# Design review: a minibinder for a bacterial ribosomal protein N-acetylase

The target is a bacterial acetyltransferase, a ribosomal protein N-acetylase.

Target sequence: MLIPQLSTPRLILRAFNQQDFDAYADMCGNPEVVRYIGYGKPLSREESWRNLAMMLGHWQLRGYGMWAVEEKSSGEMIGRIGYWQPEDWPGLEIGWSLRRQFWGLGYATEGAKAAMAYGFENWGITELISLIRPENQASRRVAEKLGEKLQSAIALLGAEALVYSITKEDFNLG

Starting binder: LTEEELKELEEIVKEAEEFFKDQKEVYKDEGEQNPHFKIIKERFEYLMEESKKVKTKEELEKYIDEVEDFLI

Backbone model:
């Protein structure tokens, strides 16, 4: 399985490896980070390991997935950014989650732009969505900065999620 | 600015202040020696100075936009 590596001014988007696990578990176990993700519950280390394995499995099963995000200046793995479409998902999702200490630096927008550009150019993708809880103002703002527009709302995992979307054409114009 | 717009400005400034307070706690042991905190502090100080310059609705909308970028 070949996972492409992407580069931005401050970030490397790369395949996850075993050495990322402690940082990944820190992220998944932080209630502030996971507040609006899934069921909003922090994961144990065992659950985080399963989640990380699922991120790699998605790459194998779909040919695309979530990258590990590495900060160039420190070499730290700071979160995940990329694509998500398990079975019966409403569309091909672009998403982002960063460890708490890396918020406020513009990293989610920077990394997500690179991931979107790559997917639009290399994987025949014509449209992307982001599924965002209404209360998650920060992620809604990132979606807006990426050029996504609010389209609708759906029920997802027993609660409301807003559907933001962007076409390849609008991404390239913007 | 209208009374409602002034209240909106005060609220978004308070959000920036609360976020910065939280960031100070995240970096409390390293403080200003941490390069991430230096960036965050510079952005915060900029936003506090810019808040004093907001005179029109259009400037308020732009200012809110900039603060929301800081919160993410």
């Amino acid at each position: 399985m070949l996972i492409p590596q992407l580069s931005t001014p401050r970030l490397i988007l790369r395949a996850f490896n075993q050495q990322d696990f402690d940082a990944y578990a820190d992220m998944c176990g932080n209630p502030e980070v996971v507040r609006y993700i899934g069921y909003g519950k922090p994961l144990s280390r065992e659950e985080s390991w399963r989640n990380l394995a699922m991120m790699l499995g998605h790459w194998q099963l779909r040919g695309y997935g979530m990258w590990a995000v590495e900060e160039k200046s420190s070499g730290e793995m700071i979160g995940r950014i990329g694509y998500w479409q398990p079975e019966d998902w409403p569309g091909l999702e672009i998403g982002w989650s960063l460890r708490r200490q890396f918020w406020g630096l513009g990293y989610a927008t920077e990394g997500a732009k690179a991931a979107m550009a790559y997917g639009f150019e290399n994987w025949g993708i014509t449209e992307l969505i982001s599924l965002i809880r209404p209360e998650n103002q920060a992620s809604r703002r990132v979606a807006e900065k990426l050029g996504e527009k609010l389209q609708s709302a759906i029920a997802l995992l027993g609660a409301e999620a807003l559907v933001y979307s962007i076409t390849k054409e609008d991404f390239n114009l913007g | 600015l209208t009374e409602e717009e002034l209240k909106e400005l005060e609220e978004i400034v308070k959000e920036a202040e609360e976020f910065f307070k939280d960031q100070k706690e995240v970096y409390k042991d390293e403080g200003e020696q941490n390069p991430h905190f230096k960036i965050i502090k510079e952005r915060f100080e900029y936003l506090m100075e810019e808040s004093k310059k907001v005179k029109t609705k259009e400037e308020l909308e732009k200012y809110i936009d900039e603060v929301e970028d800081f919160l993410i």

All structures and binding outcomes described here were computed by a predictive model rather than measured.

## The R100 loop, E71 and the R141 helix

Once Q23→E/E68→R was introduced in round 1, the predicted interaction weakened sharply. Binder Q23, in helix 1, had hydrogen-bonded to target R100, while binder E68, in helix 3, had rested against target R141. The variant could not be placed reliably on the target. An arginine facing R141 may have been repelled, but the two replacements were not tested separately.

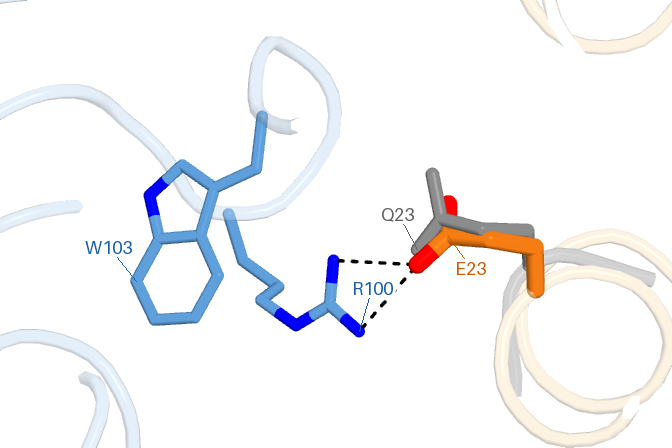
Q23→E beside target R100 and W103, with the old side chain gray, the new one orange and target residues blue. Only one of the repeated predictions is pictured each time, with dashes for its possible hydrogen bonds; the text follows the consensus of the predictions, so the two can differ.

In round 2, the H36→K/F70→S/I72→Q variant was predicted to engage the target far less strongly than the parent sequence, still the starting binder. H36, in helix 2, had hydrogen-bonded to target E71 and lain against target F102 and L105. F70 had grazed target G104, and the terminal I72 had nestled against target A138, R141 and V142. No dependable complex emerged. Shrinking F70 to a small polar residue might have loosened the binder's fold, though any of the replacements could have contributed.

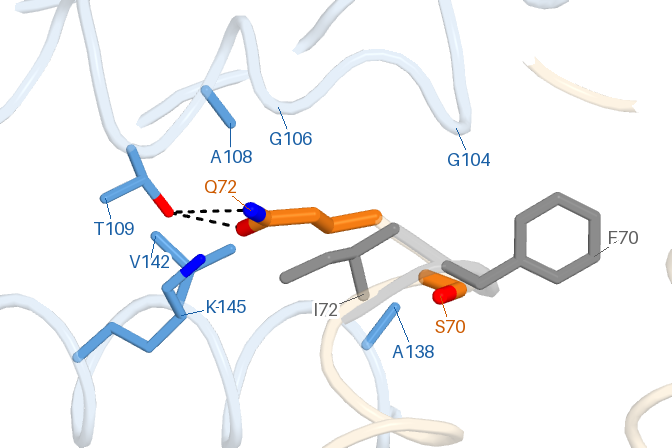
I72→Q and F70→S, with target G104, G106, A108, T109, A138, V142 and K145.

## The binder's margins near G104

Round 3's F70→L variant was expected to keep roughly the affinity of the parent sequence. Leucine brushed target G104 as lightly as phenylalanine had, suggesting that the aromatic ring was dispensable. Elsewhere, binder R43 lost its hydrogen bond to the backbone of target G104, and binder E68 came near the like-charged target E144, without evident net cost. The replacement was not adopted in this round.

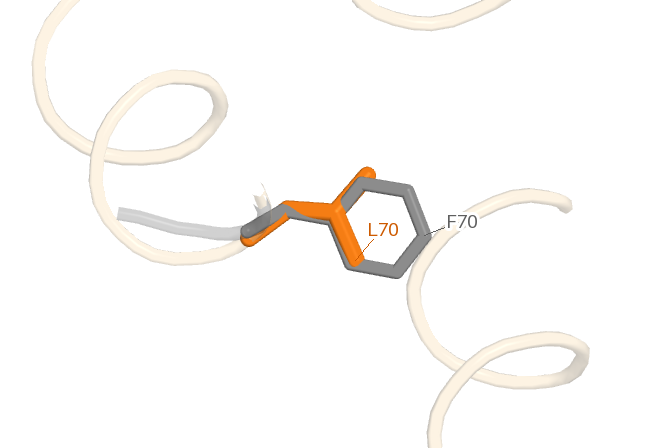
F70→L, with no target residue close enough to be drawn.

In silico, the affinity of round 4's Q33→S variant was on par with the parent sequence. Neither side chain at this binder loop position made lasting contact with the target, consistent with the unchanged outcome. Q33 was retained.

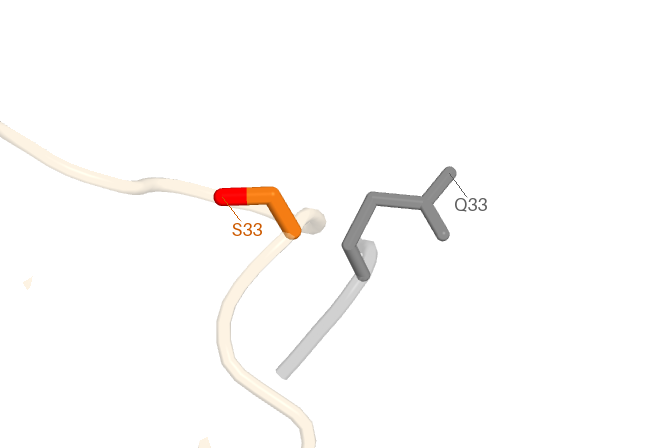
Q33→S, with no target residue within drawing range.

## The E71 patch and the flanking arginines

For H36→K/E68→W in round 5, the predicted binding outlook was likely neutral. Lysine exchanged histidine's hydrogen bond to target E71 for a salt bridge and stayed against target L105, but gave up target F102. Tryptophan spread its broad ring over target Q137 and A138 as well as R141. Binder D22 gained a salt bridge to target R100 and binder I72 a backbone hydrogen bond to target G106, while binder I39 left target L105. Gains and losses apparently balanced, and neither replacement was kept.

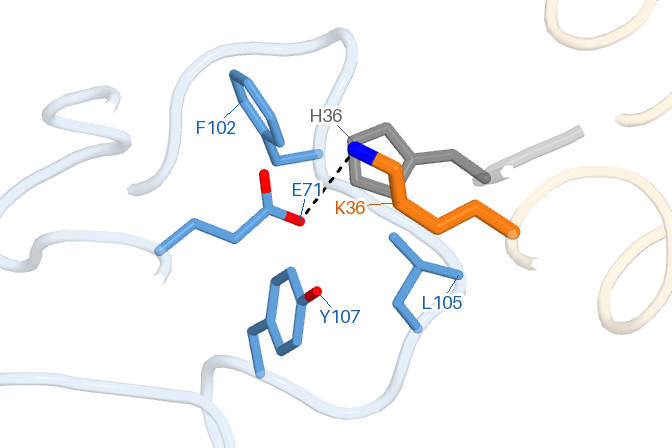
H36→K among target E71, F102, L105 and Y107.

With Q23→K/R43→E/D65→V introduced in round 6, the modelled interaction became much weaker. The original residues had supplied Q23's hydrogen bond to target R100, R43's to the target G104 backbone, and D65's salt bridge to target R141. Valine could not pair with that arginine, and glutamate could not donate a hydrogen bond as R43 had. These were plausible liabilities, but the model found no trustworthy arrangement in which to check them.

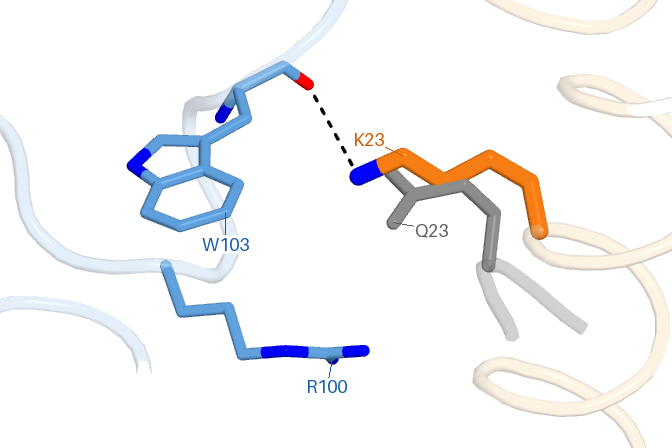
Q23→K near target R100 and W103.

Round 7's F19→Y/Q23→A/H36→F variant was computed to engage the target much less strongly than the parent sequence. F19 had lain against target W103 and G104, where tyrosine would add a hydroxyl needing room and a partner. Alanine and phenylalanine lacked the polar groups with which Q23 and H36 had bonded to target R100 and E71. The binder's placement became uncertain, and no single cause could be identified.

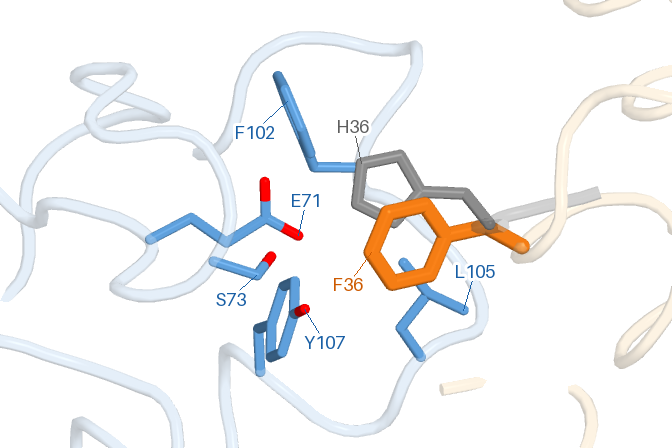
H36→F with target E71, S73, F102, L105 and Y107.

## The basic face at R141 and K145

The D65→Y variant of round 8 was predicted to lose affinity. Aspartate had formed a salt bridge with target R141, and the tyrosine variant yielded no reliable complex. As a lone replacement, it suggested that a small acid suited this positively charged face better than a bulky neutral ring.

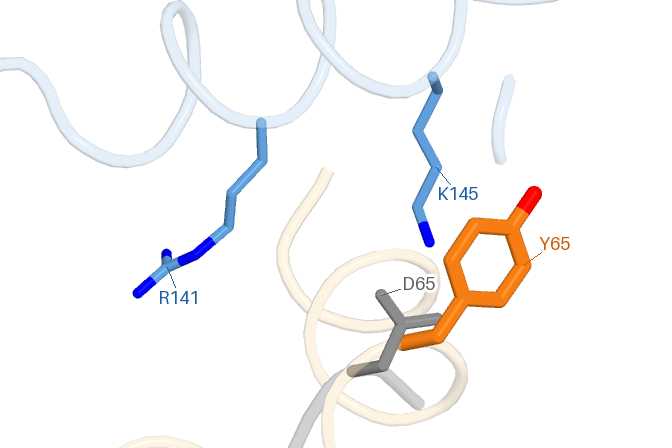
D65→Y beside target R141 and K145.

In round 9, the computed affinity of F19→Q/D65→H/I72→R declined steeply relative to the parent sequence. The replacements removed the ring lying on target W103 and G104 and the acid paired with target R141, and put a positive charge where isoleucine had touched target A138, R141 and V142. Each could have hurt, but with no convincing docked structure their shares remained unknown.

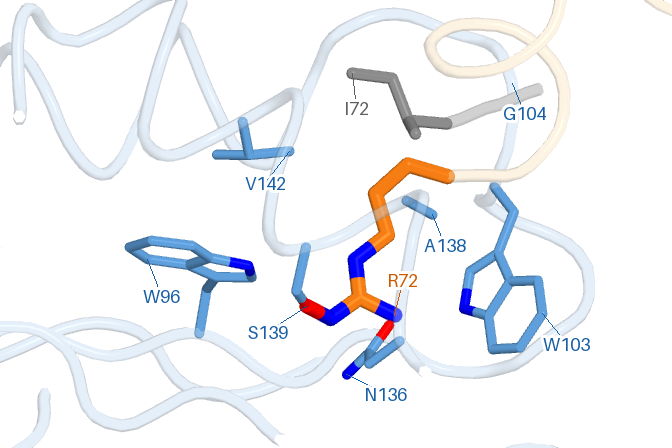
I72→R with target W96, W103, G104, N136, A138, S139 and V142.

## The R100–W103 backbone and surrounding charges

The modelled binding outlook for Q23→R/F70→L in round 10 was likely positive. Where glutamine had bonded to target R100, arginine hydrogen-bonded to the backbone of both R100 and W103. Its long side chain carries several donors, well suited to a loop's exposed carbonyls. This brought it close to R100's own positive charge, but binder D22 gained a salt bridge to R100 that may have offset the repulsion. L70 still only skimmed target G104. Since F70→L alone had been neutral, R23 was the likely source of the gain. This variant became the parent sequence.

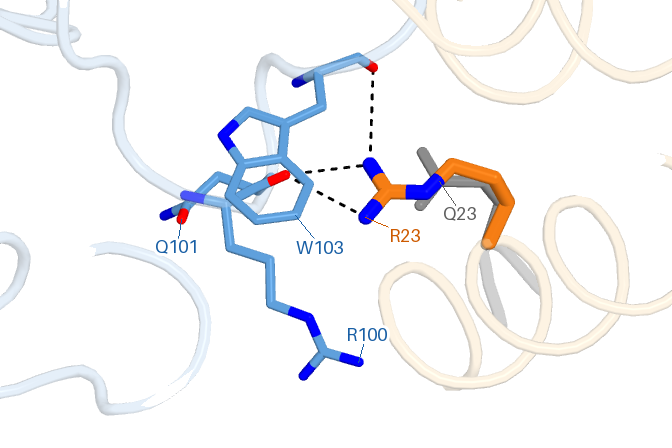
Q23→R alongside target R100, Q101 and W103.

Once R23→I/D65→L/D69→W was introduced in round 11, the predicted interaction weakened drastically, leaving no credible binding geometry. Isoleucine could not reproduce R23's hydrogen bonds to the target loop, and tryptophan could not replace D69's salt bridge to target K145. D65 had no persistent target contact in this parent sequence. Losing polar anchors on two binder helices at once probably explained the drop.

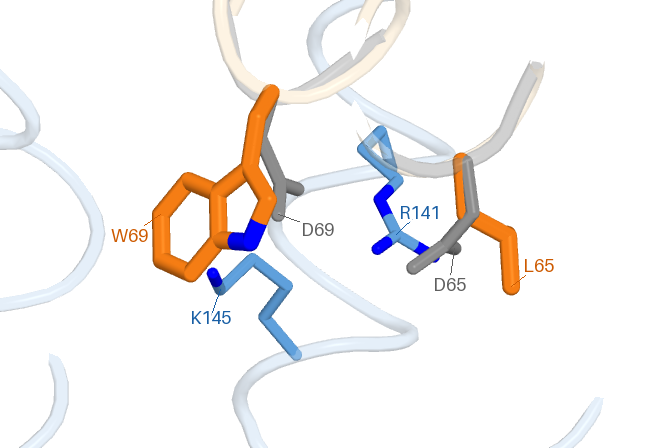
D69→W and D65→L near target R141 and K145, with the variant laid onto the earlier design's pose.

Round 12's R43→T variant was predicted to engage the target far less strongly than the parent sequence, and had no well-defined placement. R43 had no stable target contact by then, so the contacts did not explain the result. Threonine is β-branched and less suited to helices, and may have disturbed helix 2.

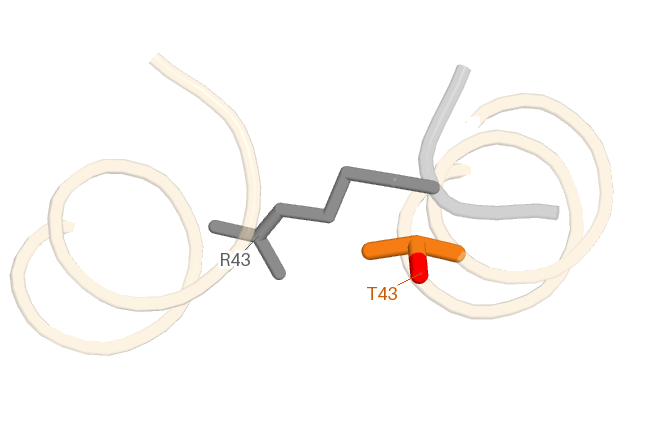
R43→T, with no target residue near enough to appear.

In round 13, the D22→N/E68→D variant was expected to lose affinity. D22's salt bridge to target R100 disappeared, the neutral asparagine only grazing target E32, and binder R23 lost its hydrogen bond to the target W103 backbone. D68 stayed against target R141 and added a salt bridge to it. Damage around R100 seemed to outweigh that gain, although neither replacement was tested alone. Both were dropped.

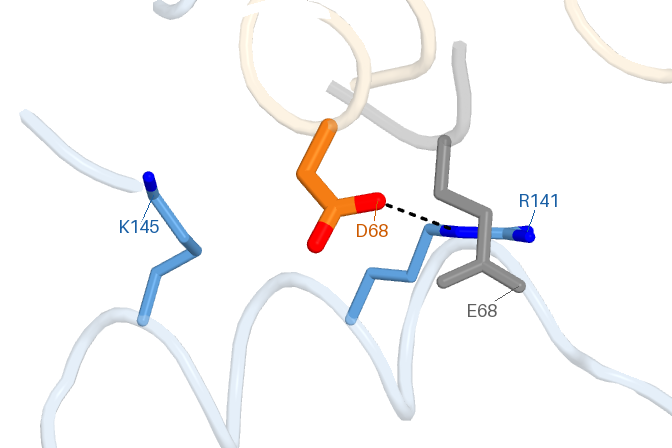
E68→D next to target R141 and K145.

## Helix 3 and the binder's C-terminus

In silico, the affinity of round 14's K57→S variant improved over the parent sequence. Neither lysine nor serine at this helix 3 position held a contact with the target, so the interface offered no direct explanation. Removing a positive charge may have helped against a basic surface, or the effect may have lain within the binder's fold. S57 was carried forward.

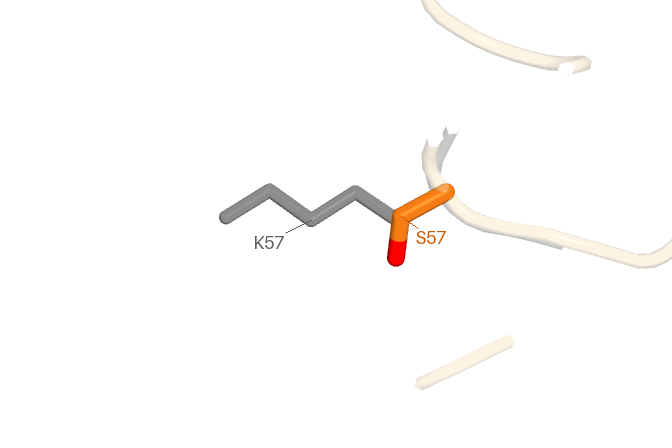
K57→S, with the old binder laid onto the new pose and no target residue close enough to be drawn.

For A16→L/V67→A/I72→Q in round 15, the predicted binding outlook was likely positive. Positions 16 and 67 made no sustained target contact before or after. I72 had lain against target A138, R141, V142 and K145, whereas glutamine settled against G106 and V142 and hydrogen-bonded to T109. Binder L71 moved against target R141. The larger residue at 16 and smaller one at 67 may have repacked the binder and repositioned its tail. I72→Q had also appeared in the much poorer round 2 variant, so the credit belonged to the combination, which was adopted.

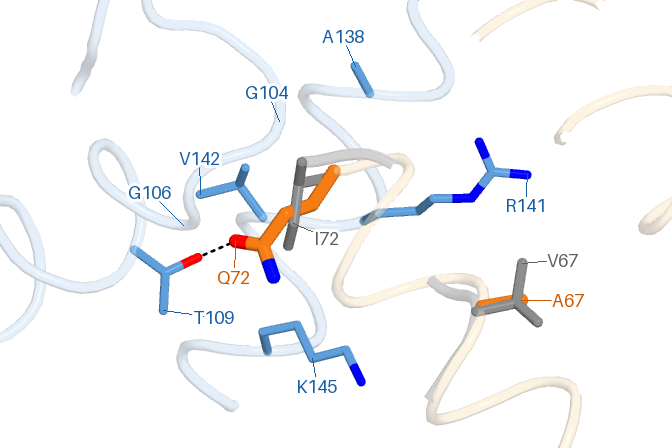
I72→Q and V67→A, with target G104, G106, T109, A138, R141, V142 and K145.

## What the target wants from a binder

The best design came from round 15 and carried A16→L/Q23→R/K57→S/V67→A/F70→L/I72→Q. Its predicted binding was far better than the starting binder's, and its interface was modelled with confidence.

Final binder: LTEEELKELEEIVKELEEFFKDRKEVYKDEGEQNPHFKIIKERFEYLMEESKKVKTSEELEKYIDEAEDLLQ

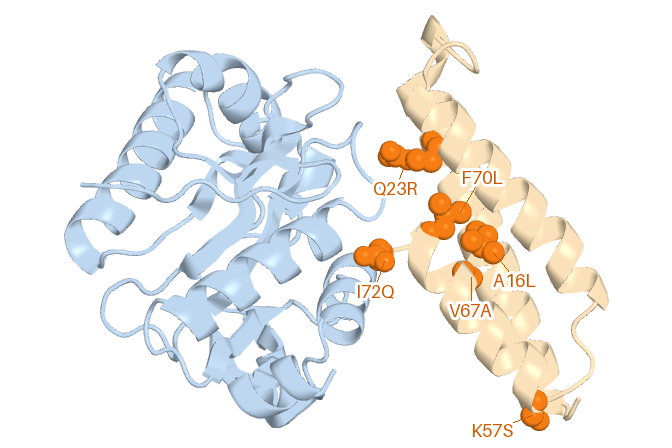
The whole final complex, with the target pale blue, the binder pale orange and side chains that differ from the start as orange spheres.

At the target's R100–G104 loop, the predictions favored arginine at binder position 23 to bond with the backbone, beside an acid at 22 to pair with target R100. Binder Y27 bonded to the target Q101 backbone, while F19, V26 and L70 provided nonpolar cover along the loop.

At target E71, they favored a hydrogen-bond donor at binder position 36: histidine served, and lysine was tolerated alongside W68. Target L105 was covered by binder H36 and I40.

On the target's basic helix, they favored acids, with binder E15 and E68 pairing with R141, and D65 and D69 with K145. Binder L71 lay against target R141, and Q72, accompanied by L16 and A67, reached target T109.

The predictions argued against tyrosine at binder position 65 and threonine at 43. On weaker evidence from combined replacements, they also discouraged neutralizing D22 or D69, placing arginine near target R141, and stripping the hydrogen-bonding groups from positions 23 and 36. Positions without steady target contact, such as 43 and 57, could still shift predicted affinity in either direction.